The KTSC domain-containing protein from Eikenella poses a mixed chemical problem. Its site places glutamates beside tyrosines, histidines, prolines and a phenylalanine, so a binder must cover ring surfaces while compensating for the water it displaces from charged and polar groups.

Target sequence: MHHQFVSSSNLLSVGYEYPVLEVRFKHGGCYQYHGVPEGVYHELLNAPSKGRYLHYQIKPFYPCYKVF

Starting antibody Fv: VH: QVQLVQSGAEVKKPGASVKVSCKASGYTFTSDEMHWVRQAPGQGLEWMGRIYPKLGITKYAPRLQDRVTMTRDTSTSTVYMELSSLRSEDTAVYYCARLRPAYAEDYWGQGTTVTVSS VL: DVVMTQSPLSLPVTLGQPASISCKSSQSLQIAPNYNMLHWFQQRPGQSPRRLIYKASNRDSGVPDRFSGSGSGTDFTLKISRVEAEDVGVYYCMQSFTELYTFGQGTRLEIK

The predicted pose of the binder on its target:
């Protein structure tokens, strides 16, 4: 999955291939969120705080799987 | 309470265009995709496409992509579906629907009958 | 396009008896363990559709527990444990595995 680096205190990079959002953290983990609509991916990219958006708007609503 | 209220029935001639509206209330309009589904008389459901209202991002069924346009007006919480170059086989009931595959609760508009006759 | 094939297309059932509807997809709809992008809808005569089941086995809000969904990959089943008069209508499966959603052709349930 192709990733782009993001400006964030917690997130390193983000990738998206419908309906999977993949997030790499600066602390080393990589997680996939499934069933994520394209619009939500764009909201994450444009969020003032990507870490807060992920925590409040993605994690409670989409099943998550650790890649590594 | 969530409601999706669609515009009234339309009668059109072949070659014309139709624009159906769907006004949403009772939830945060911009946070969910809105889908359009049609049903010809006596036939099954056909997915036409969807729009993500906050950003205006659309995806259309390939069979219709040359003729369908979906837009929104976030100030009125309304989405629009426009179908051009109408044919008799476009006669159908057109539904808007808030579909959320990952969550409970979908909502459907009441349907808008579009009749195309010469 | 992902093709969704339902059987039977017509299902006459005696009140109080069980009913079972099959949906097969032309490709796997599984995106993760226990996560299948397959959904079931009901359309009663003269009404808009409503969703009964999402992600193969999760009942939507307000759906009676006599409705259940099962299956994985390419083969899915909707079951009604005891058919009631209000269950008359057409049932559709739909996939959201791709961005281009597709419905099955529908199964008409009737009381005989």
């Amino acid at each position: 999955m192709h990733h782009q680096f993001v400006s964030s205190s917690n997130l390193l990079s983000v990738g998206y291939e419908y309906p999977v959002l993949e997030v790499r953290f600066k602390h080393g983990g990589c997680y996939q969120y499934h069933g994520v609509p394209e619009g939500v991916y764009h909201e994450l990219l444009n969020a003032p705080s990507k870490g807060r958006y992920l925590h409040y708007q993605i994690k409670p609503f989409y099943p998550c799987y650790k890649v590594f | 309470q969530v409601q999706l209220v669609q515009s009234g029935a339309e009668v059109k001639k072949p070659g014309a265009s139709v624009k159906v509206s769907c006004k949403a209330s009772g939830y945060t309009f911009t946070s969910d995709e809105m889908h359009w589904v049609r049903q010809a008389p006596g036939q099954g459901l056909e997915w036409m496409g969807r729009i993500y209202p906050k950003l205006g991002i659309t995806k259309y069924a390939p069979r219709l992509q040359d003729r369908v346009t979906m837009t929104r007006d976030t100030s009125t919480s309304t989405v629009y579906m426009e179908l051009s170059s109408l044919r008799s086989e476009d006669t159908a009931v057109y539904y808007c629907a808030r579909l959320r595959p990952a969550y409970a609760e979908d909502y459907w508009g009441q349907g808008t009958t579009v009749t195309v006759s010469s | 396009d992902v093709v969704m094939t339902q059987s039977p297309l017509s299902l006459p059932v005696t009140l109080g008896q069980p009913a079972s509807i099959s949906c097969k997809s032309s490709q796997s709809l599984q995106i993760a363990p226990n996560y299948n992008m397959l959904h079931w809808f009901q359309q009663r005569p003269g009404q808009s559709p409503r969703r009964l089941i999402y992600k193969a086995s999760n009942r939507d809000s307000g759906v009676p527990d006599r409705f259940s969904g099962s299956g994985s990959g390419t083969d899915f089943t909707l079951k009604i444990s005891r058919v009631e008069a209000e269950d008359v209508g057409v049932y559709y499966c739909m996939q959201s595995f791709t961005e281009l959603y597709t419905f099955g052709q529908g199964t008409r349930l009737e009381i005989k």

All structures and outcomes were computed rather than measured, so every effect on binding is a prediction. The prefixes H: and L: mark the binder's heavy and light chains, and unprefixed residues belong to the target. Numbering is sequential along each chain and follows no antibody scheme. Each mutant was made from, and compared with, the parent sequence, meaning the best design at that point.

## Mutant 1

H:Lys54Arg, in CDR-H2, was superior by the score and was carried forward. Arginine kept the lysine's salt bridge to Glu43, on a target helix, and also lay against Asn46, possibly aided by its broader guanidinium group. Elsewhere, H:Ser31 gained contact with Glu43 and L:Ala32 lost contact with Tyr65.

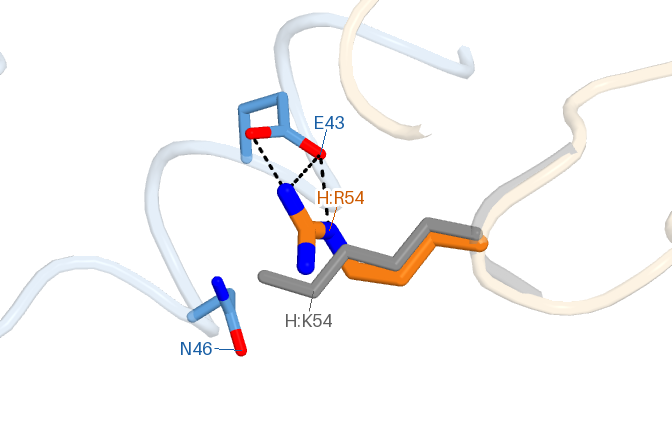
H:Lys54Arg near Glu43 and Asn46, with the old binder laid onto the new pose, the old side chain gray, the new one orange and target residues blue. Dashes in these pictures mark polar contacts in a single prediction; only those that persist from model to model count as bonds in the text.

## Mutant 2

H:Ser31Arg + L:Phe97Thr + L:Tyr101Leu was predicted to be neutral and was not adopted. In CDR-H1, arginine exchanged the serine's Glu43 contact for packing and hydrogen bonds with Gln57. Both CDR-L3 positions remained marginal to Tyr18. The pose shifted, with gains at Tyr18 and Pro37 perhaps offsetting losses at Gly39 and His42.

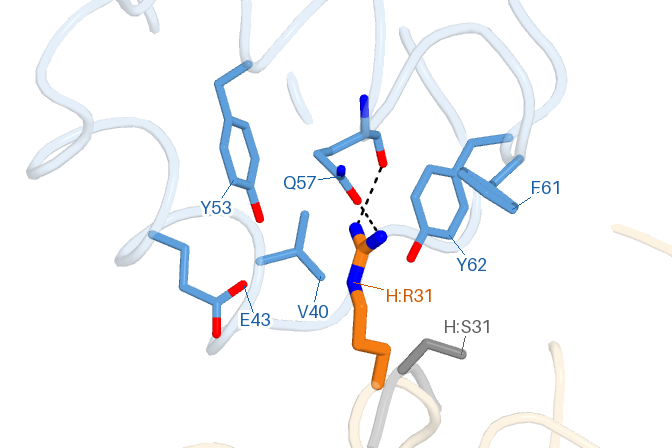
H:Ser31Arg, overlaid in the new pose, with Val40, Glu43, Tyr53, Gln57, Phe61 and Tyr62.

## Mutant 3

H:Ala102Gly, in CDR-H3, was inferior by the score. Alanine had rested against Tyr62, whereas glycine only grazed Phe61. Removing the methyl group probably cost packing and may have loosened the loop.

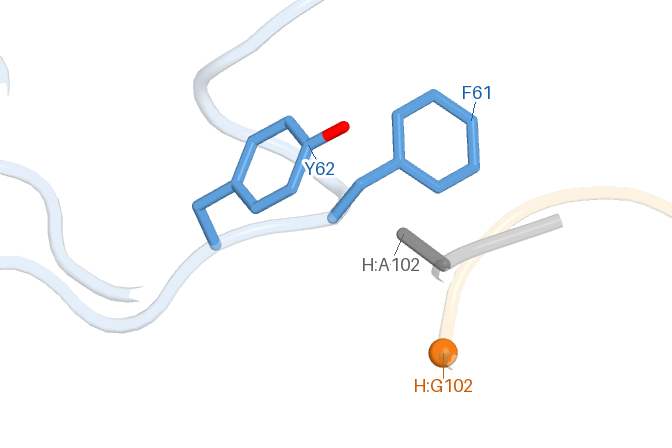
H:Ala102Gly beside Phe61 and Tyr62.

## Mutant 4

H:Ser31Arg + H:Pro101Phe + H:Tyr103Phe was predicted to be beneficial and became the parent sequence. In CDR-H3, H:Phe103 kept the contact with Phe61 but gave up the tyrosine's hydrogen bond to the Gln57 backbone. H:Arg31 lost the serine's Glu43 contact and only brushed Tyr53 and Gln57, and neither residue at H:101 engaged the target steadily.

Elsewhere, H:Arg54 added packing against Glu43 and L:Tyr101 hydrogen-bonded to Tyr18, while contacts with Gly39 and His42 were lost. These changes did not clearly explain the gain, and no single substitution could be credited.

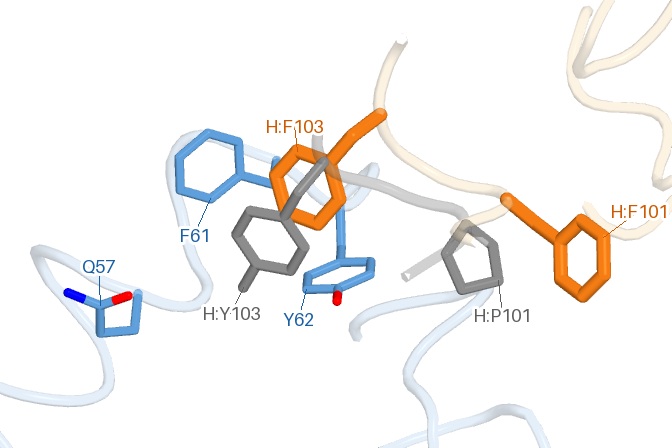
H:Tyr103Phe and H:Pro101Phe with Gln57, Phe61 and Tyr62.

## Mutant 5

H:Ala102Gly + L:Ser96Gly + L:Tyr101Leu was predicted to be deleterious. The alanine's packing against Tyr62 disappeared, as did the L:Ser96 backbone hydrogen bond to Tyr18 and all steady contact from L:101. New H:Glu33 contacts with Tyr18 apparently did not compensate.

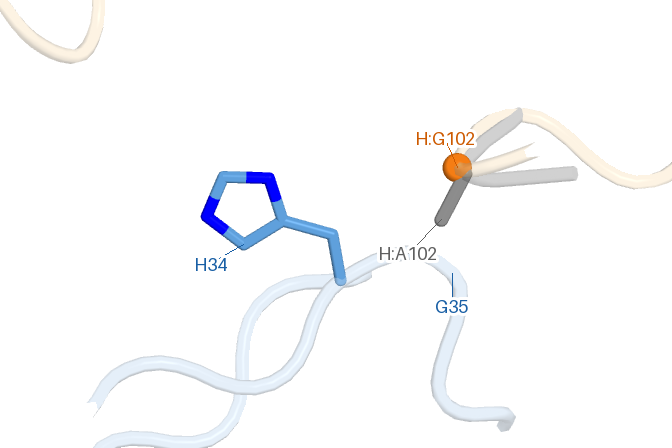
H:Ala102Gly, overlaid in the new pose, with His34 and Gly35.

## Mutant 6

H:Arg54Asn + L:Ile31Gln + L:Tyr35Ala was inferior to the parent sequence by the score. Asparagine reduced the Glu43 salt bridge to a hydrogen bond. In CDR-L1, glutamine still touched His34 but lacked the isoleucine's backbone hydrogen bond to it, and alanine lost the tyrosine's contact with Pro63. The salt bridge from H:Arg50 to Glu38 also broke, leaving several possible causes.

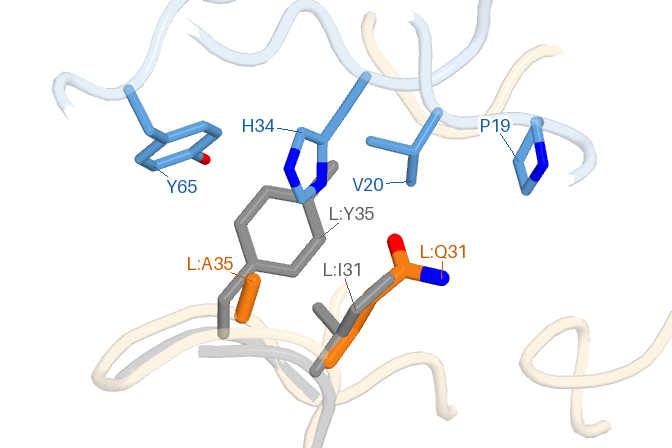
L:Ile31Gln and L:Tyr35Ala, overlaid in the new pose, with Pro19, Val20, His34 and Tyr65.

## Mutant 7

For H:Tyr52Pro + L:Glu99Leu + L:Tyr101Arg, the predicted effect was strongly deleterious. H:Tyr52, in CDR-H2, had covered Gly39 and hydrogen-bonded to Glu43, whereas proline scarcely reached Gly35. The binder took a different pose, with both light-chain positions moving from Tyr18 to Phe61. Any relief from removing the negative charge of L:Glu99 near Glu38 was apparently outweighed.

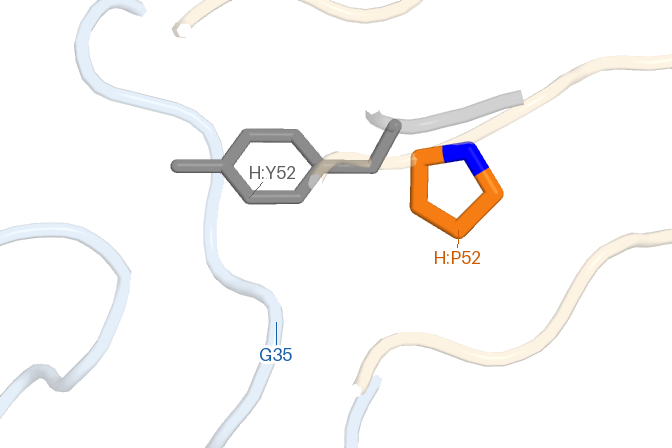
H:Tyr52Pro, overlaid in the new pose, with Gly35.

## Mutant 8

L:Phe97Thr + L:Tyr101Leu was superior by the score, and both substitutions were retained. Threonine, like phenylalanine, only skimmed Tyr18 and Pro19. Leucine stayed against Tyr18, although the hydrogen bonds to that residue from L:101 and L:Ser96 were lost. Meanwhile, H:Arg31 gained a salt bridge to Glu43, a hydrogen bond to Tyr53 and packing against Gln57.

The smaller CDR-L3 residues may have let the heavy chain settle against the helices. This sequence differed from the neutral mutant 2 only by H:Phe101 and H:Phe103, suggesting that the benefit depended on CDR-H3.

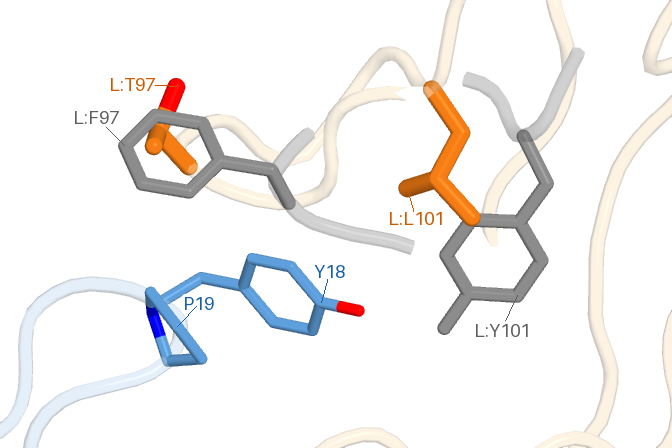
L:Tyr101Leu and L:Phe97Thr beside Tyr18 and Pro19.

## Mutant 9

H:Arg31Gly + H:Phe101Pro + L:Tyr35Asn was far inferior by the score. Glycine surrendered the arginine's bonds to Glu43, Tyr53 and Gln57, a plausible cause that this combination did not isolate. L:Asn35 replaced ring packing against His34 and Pro63 with a hydrogen bond to His34, and H:101 lost its faint contact with Tyr18.

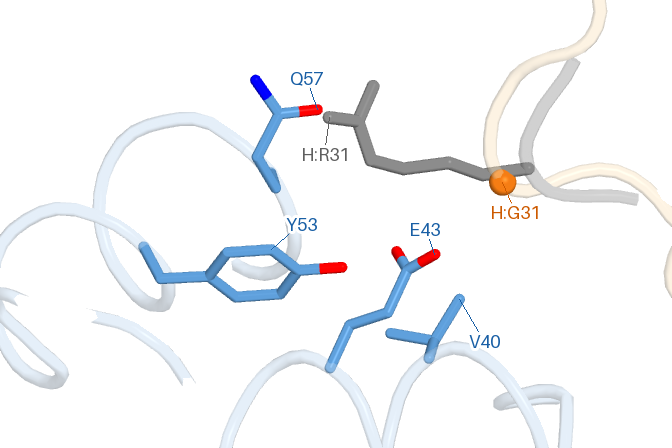
H:Arg31Gly with Val40, Glu43, Tyr53 and Gln57.

## Mutant 10

H:Tyr52Phe + H:Phe101Pro was predicted to be strongly deleterious. H:Phe52 still covered Pro37, Gly39 and Val40 but, lacking the hydroxyl, lost the hydrogen bond and packing with Glu43. H:Arg31 also let go of Glu43 and Tyr53. The hydroxyl probably mattered, although the proline, which hardly met the target, could have altered the shape of CDR-H3.

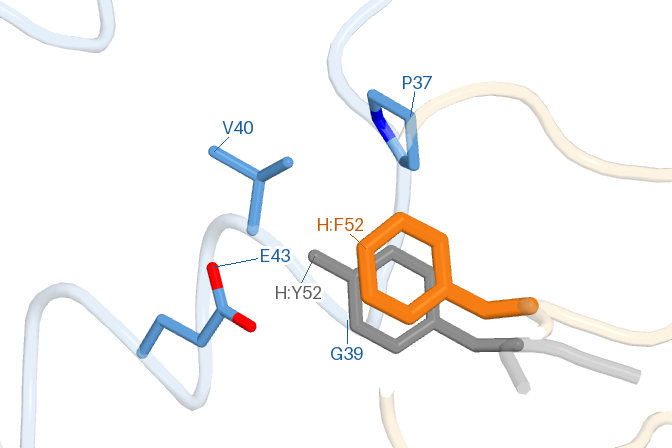
H:Tyr52Phe with Pro37, Gly39, Val40 and Glu43.

## Mutant 11

By the score, H:Ala102Gly + L:Ser96Gly was far inferior. Close packing of H:102 against Gly35 and Tyr62 gave way to glancing contacts, while L:96 was peripheral before and after. L:Tyr35 also parted from Pro63, and L:Leu101 from Tyr18. The glycines may have made both CDR3 loops too flexible.

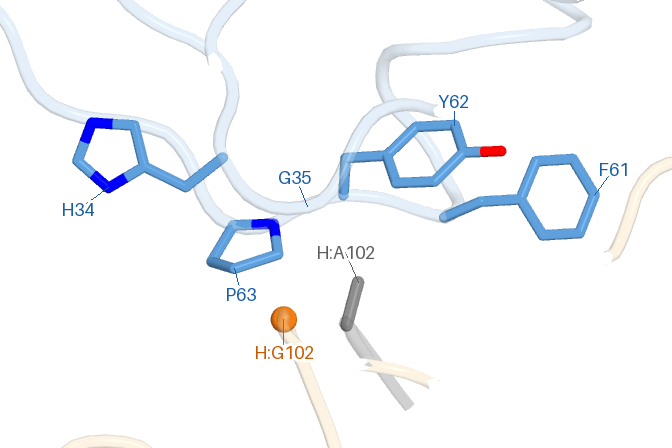
H:Ala102Gly with His34, Gly35, Phe61, Tyr62 and Pro63.

## Mutant 12

The reversion H:Arg31Ser had a strongly deleterious predicted effect. Serine made only slight contact with Pro37, Val40 and Tyr62, replacing none of the bonds to Glu43, Tyr53 and Gln57. This single substitution isolated the value of arginine in this parent sequence, which probably came from its reach, charge and multiple hydrogen-bond donors.

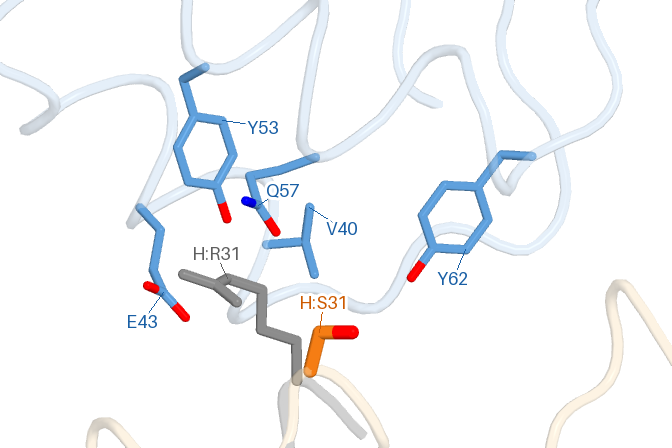
H:Arg31Ser with Val40, Glu43, Tyr53, Gln57 and Tyr62.

## Mutant 13

L:Leu101Ile was inferior by the score. Leucine had sat against Tyr18, but its isomer hardly reached it, and H:Arg31 lost its bonds to Glu43 and Tyr53. Branching nearer the backbone may have fitted less well despite similar hydrophobicity.

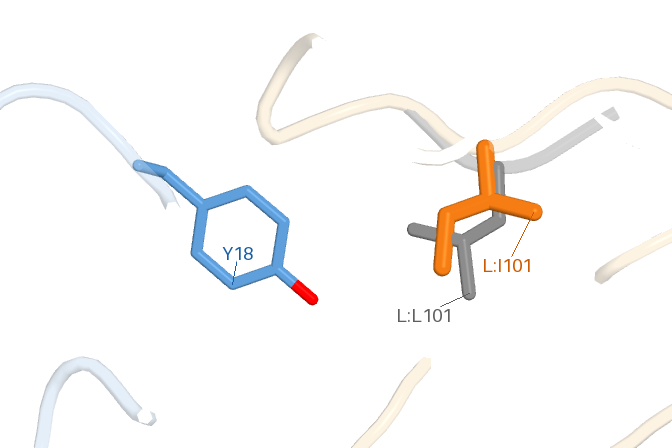
L:Leu101Ile beside Tyr18.

## Mutant 14

L:Thr98Ile, in CDR-L3, was predicted to be deleterious. Threonine had only brushed Tyr18 and isoleucine made no lasting contact, so local contacts explained little. The effect may have been indirect, since H:Arg31 lost its bonds to Glu43 and Tyr53, and H:Ala102 its packing against Gly35.

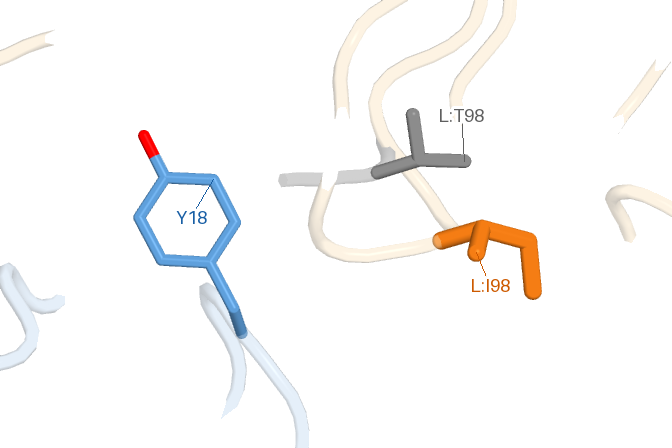
L:Thr98Ile near Tyr18.

## Mutant 15

H:Ala102Gly, tested alone in the current parent sequence, was far inferior by the score. Packing against Gly35 and Tyr62 was lost, along with light-chain contacts to Pro63 and Tyr18. The penalty exceeded that in mutant 3, suggesting that the interface had come to depend more on this methyl group.

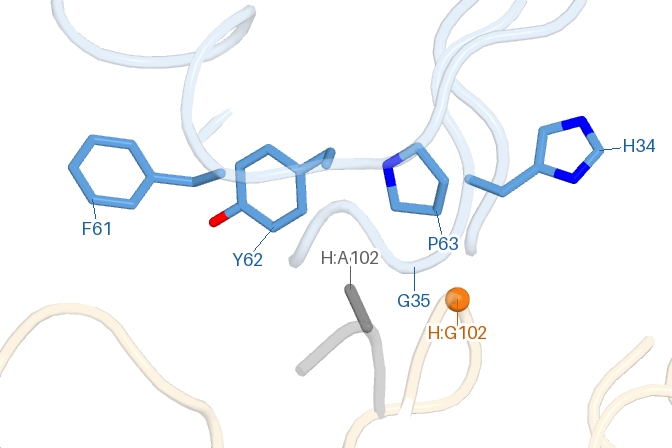
H:Ala102Gly among His34, Gly35, Phe61, Tyr62 and Pro63.

## Mutant 16

H:Arg31Trp + H:Ile57Lys + L:Pro33Met was predicted to be strongly deleterious. In the parent sequence, H:Arg31 had bonded to Glu43, Tyr53 and Gln57, H:Ile57 in CDR-H2 had touched His42, and L:Pro33 in CDR-L1 had touched Tyr65. The mutant could not be placed reliably on the target, so its contacts could not be interpreted.

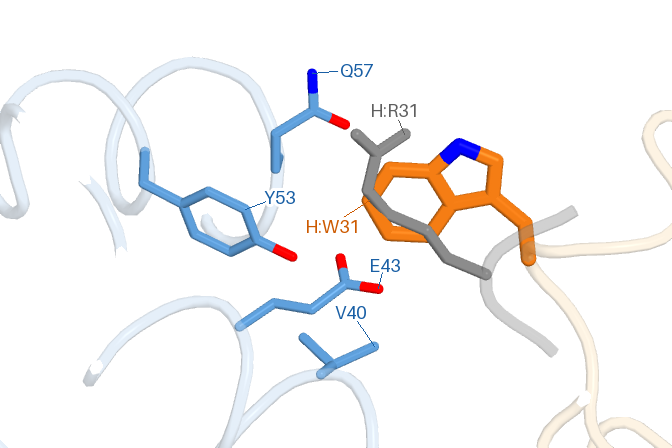
H:Arg31Trp with Val40, Glu43, Tyr53 and Gln57.

## Mutant 17

L:Pro33Met + L:Thr98Gln proved inferior by the score. Neither new residue held a contact, whereas proline had rested on Tyr65 and threonine had grazed Tyr18. H:Arg31 again lost its bonds to Glu43 and Tyr53. Losing the proline's packing or rigidity may have contributed.

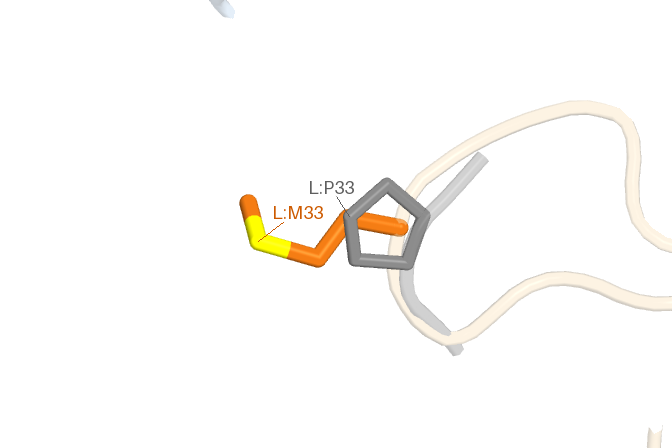
L:Pro33Met, overlaid in the new pose, with no target residue close enough to be drawn.

## Mutant 18

H:Arg54His was far inferior by the score. Histidine touched and hydrogen-bonded to Glu43 but formed no salt bridge, and H:Arg31 disengaged from Tyr53 and Gln57. New light-chain backbone hydrogen bonds to His34 and Tyr18 did not make up the difference. A shorter, mostly uncharged side chain probably suited the carboxylate less well.

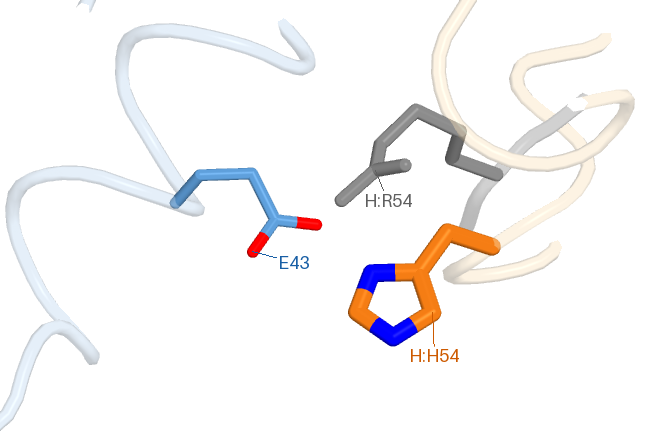
H:Arg54His beside Glu43.

## What the predictions favored

Mutant 8 was the best design overall, far superior to the starting Fv by the score and with a confidently modeled interface. It carried H:Ser31Arg + H:Lys54Arg + H:Pro101Phe + H:Tyr103Phe + L:Phe97Thr + L:Tyr101Leu.

Final sequence: VH: QVQLVQSGAEVKKPGASVKVSCKASGYTFTRDEMHWVRQAPGQGLEWMGRIYPRLGITKYAPRLQDRVTMTRDTSTSTVYMELSSLRSEDTAVYYCARLRFAFAEDYWGQGTTVTVSS VL: DVVMTQSPLSLPVTLGQPASISCKSSQSLQIAPNYNMLHWFQQRPGQSPRRLIYKASNRDSGVPDRFSGSGSGTDFTLKISRVEAEDVGVYYCMQSTTELLTFGQGTRLEIK

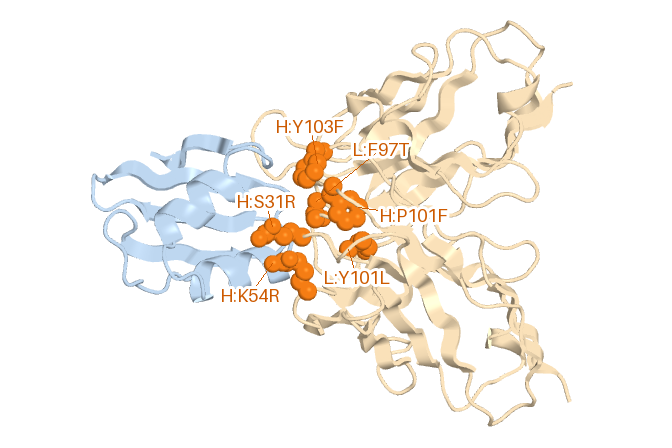
The final complex, with the target pale blue, the binder pale orange and side chains that differ from the start as orange spheres.

The predictions favored surrounding Glu43 with long, positively charged side chains and a hydrogen-bond donor. Arginine was preferred at H:54 and at H:31, where it also reached Tyr53 and Gln57. Tyrosine at H:52 supplied a hydroxyl for Glu43 and a ring over Pro37, Gly39 and Val40, although this position was varied only in combinations.

Across the rest of the site, they favored closely fitting, largely nonpolar side chains: alanine at H:102 against Gly35 and Tyr62, and leucine at L:101 against Tyr18. Rings at H:103, L:35 and L:33 met Phe61, Pro63 and Tyr65, respectively, though their individual contributions were not isolated.

The predictions disfavored short or uncharged residues at H:31 and H:54, glycine at H:102, isoleucine at L:98 or L:101, and probably loss of the H:52 hydroxyl. Several inferior mutants disrupted the bonds of H:Arg31 from other loops, so the favored design was one whose packing across both chains left the network around Glu43 intact.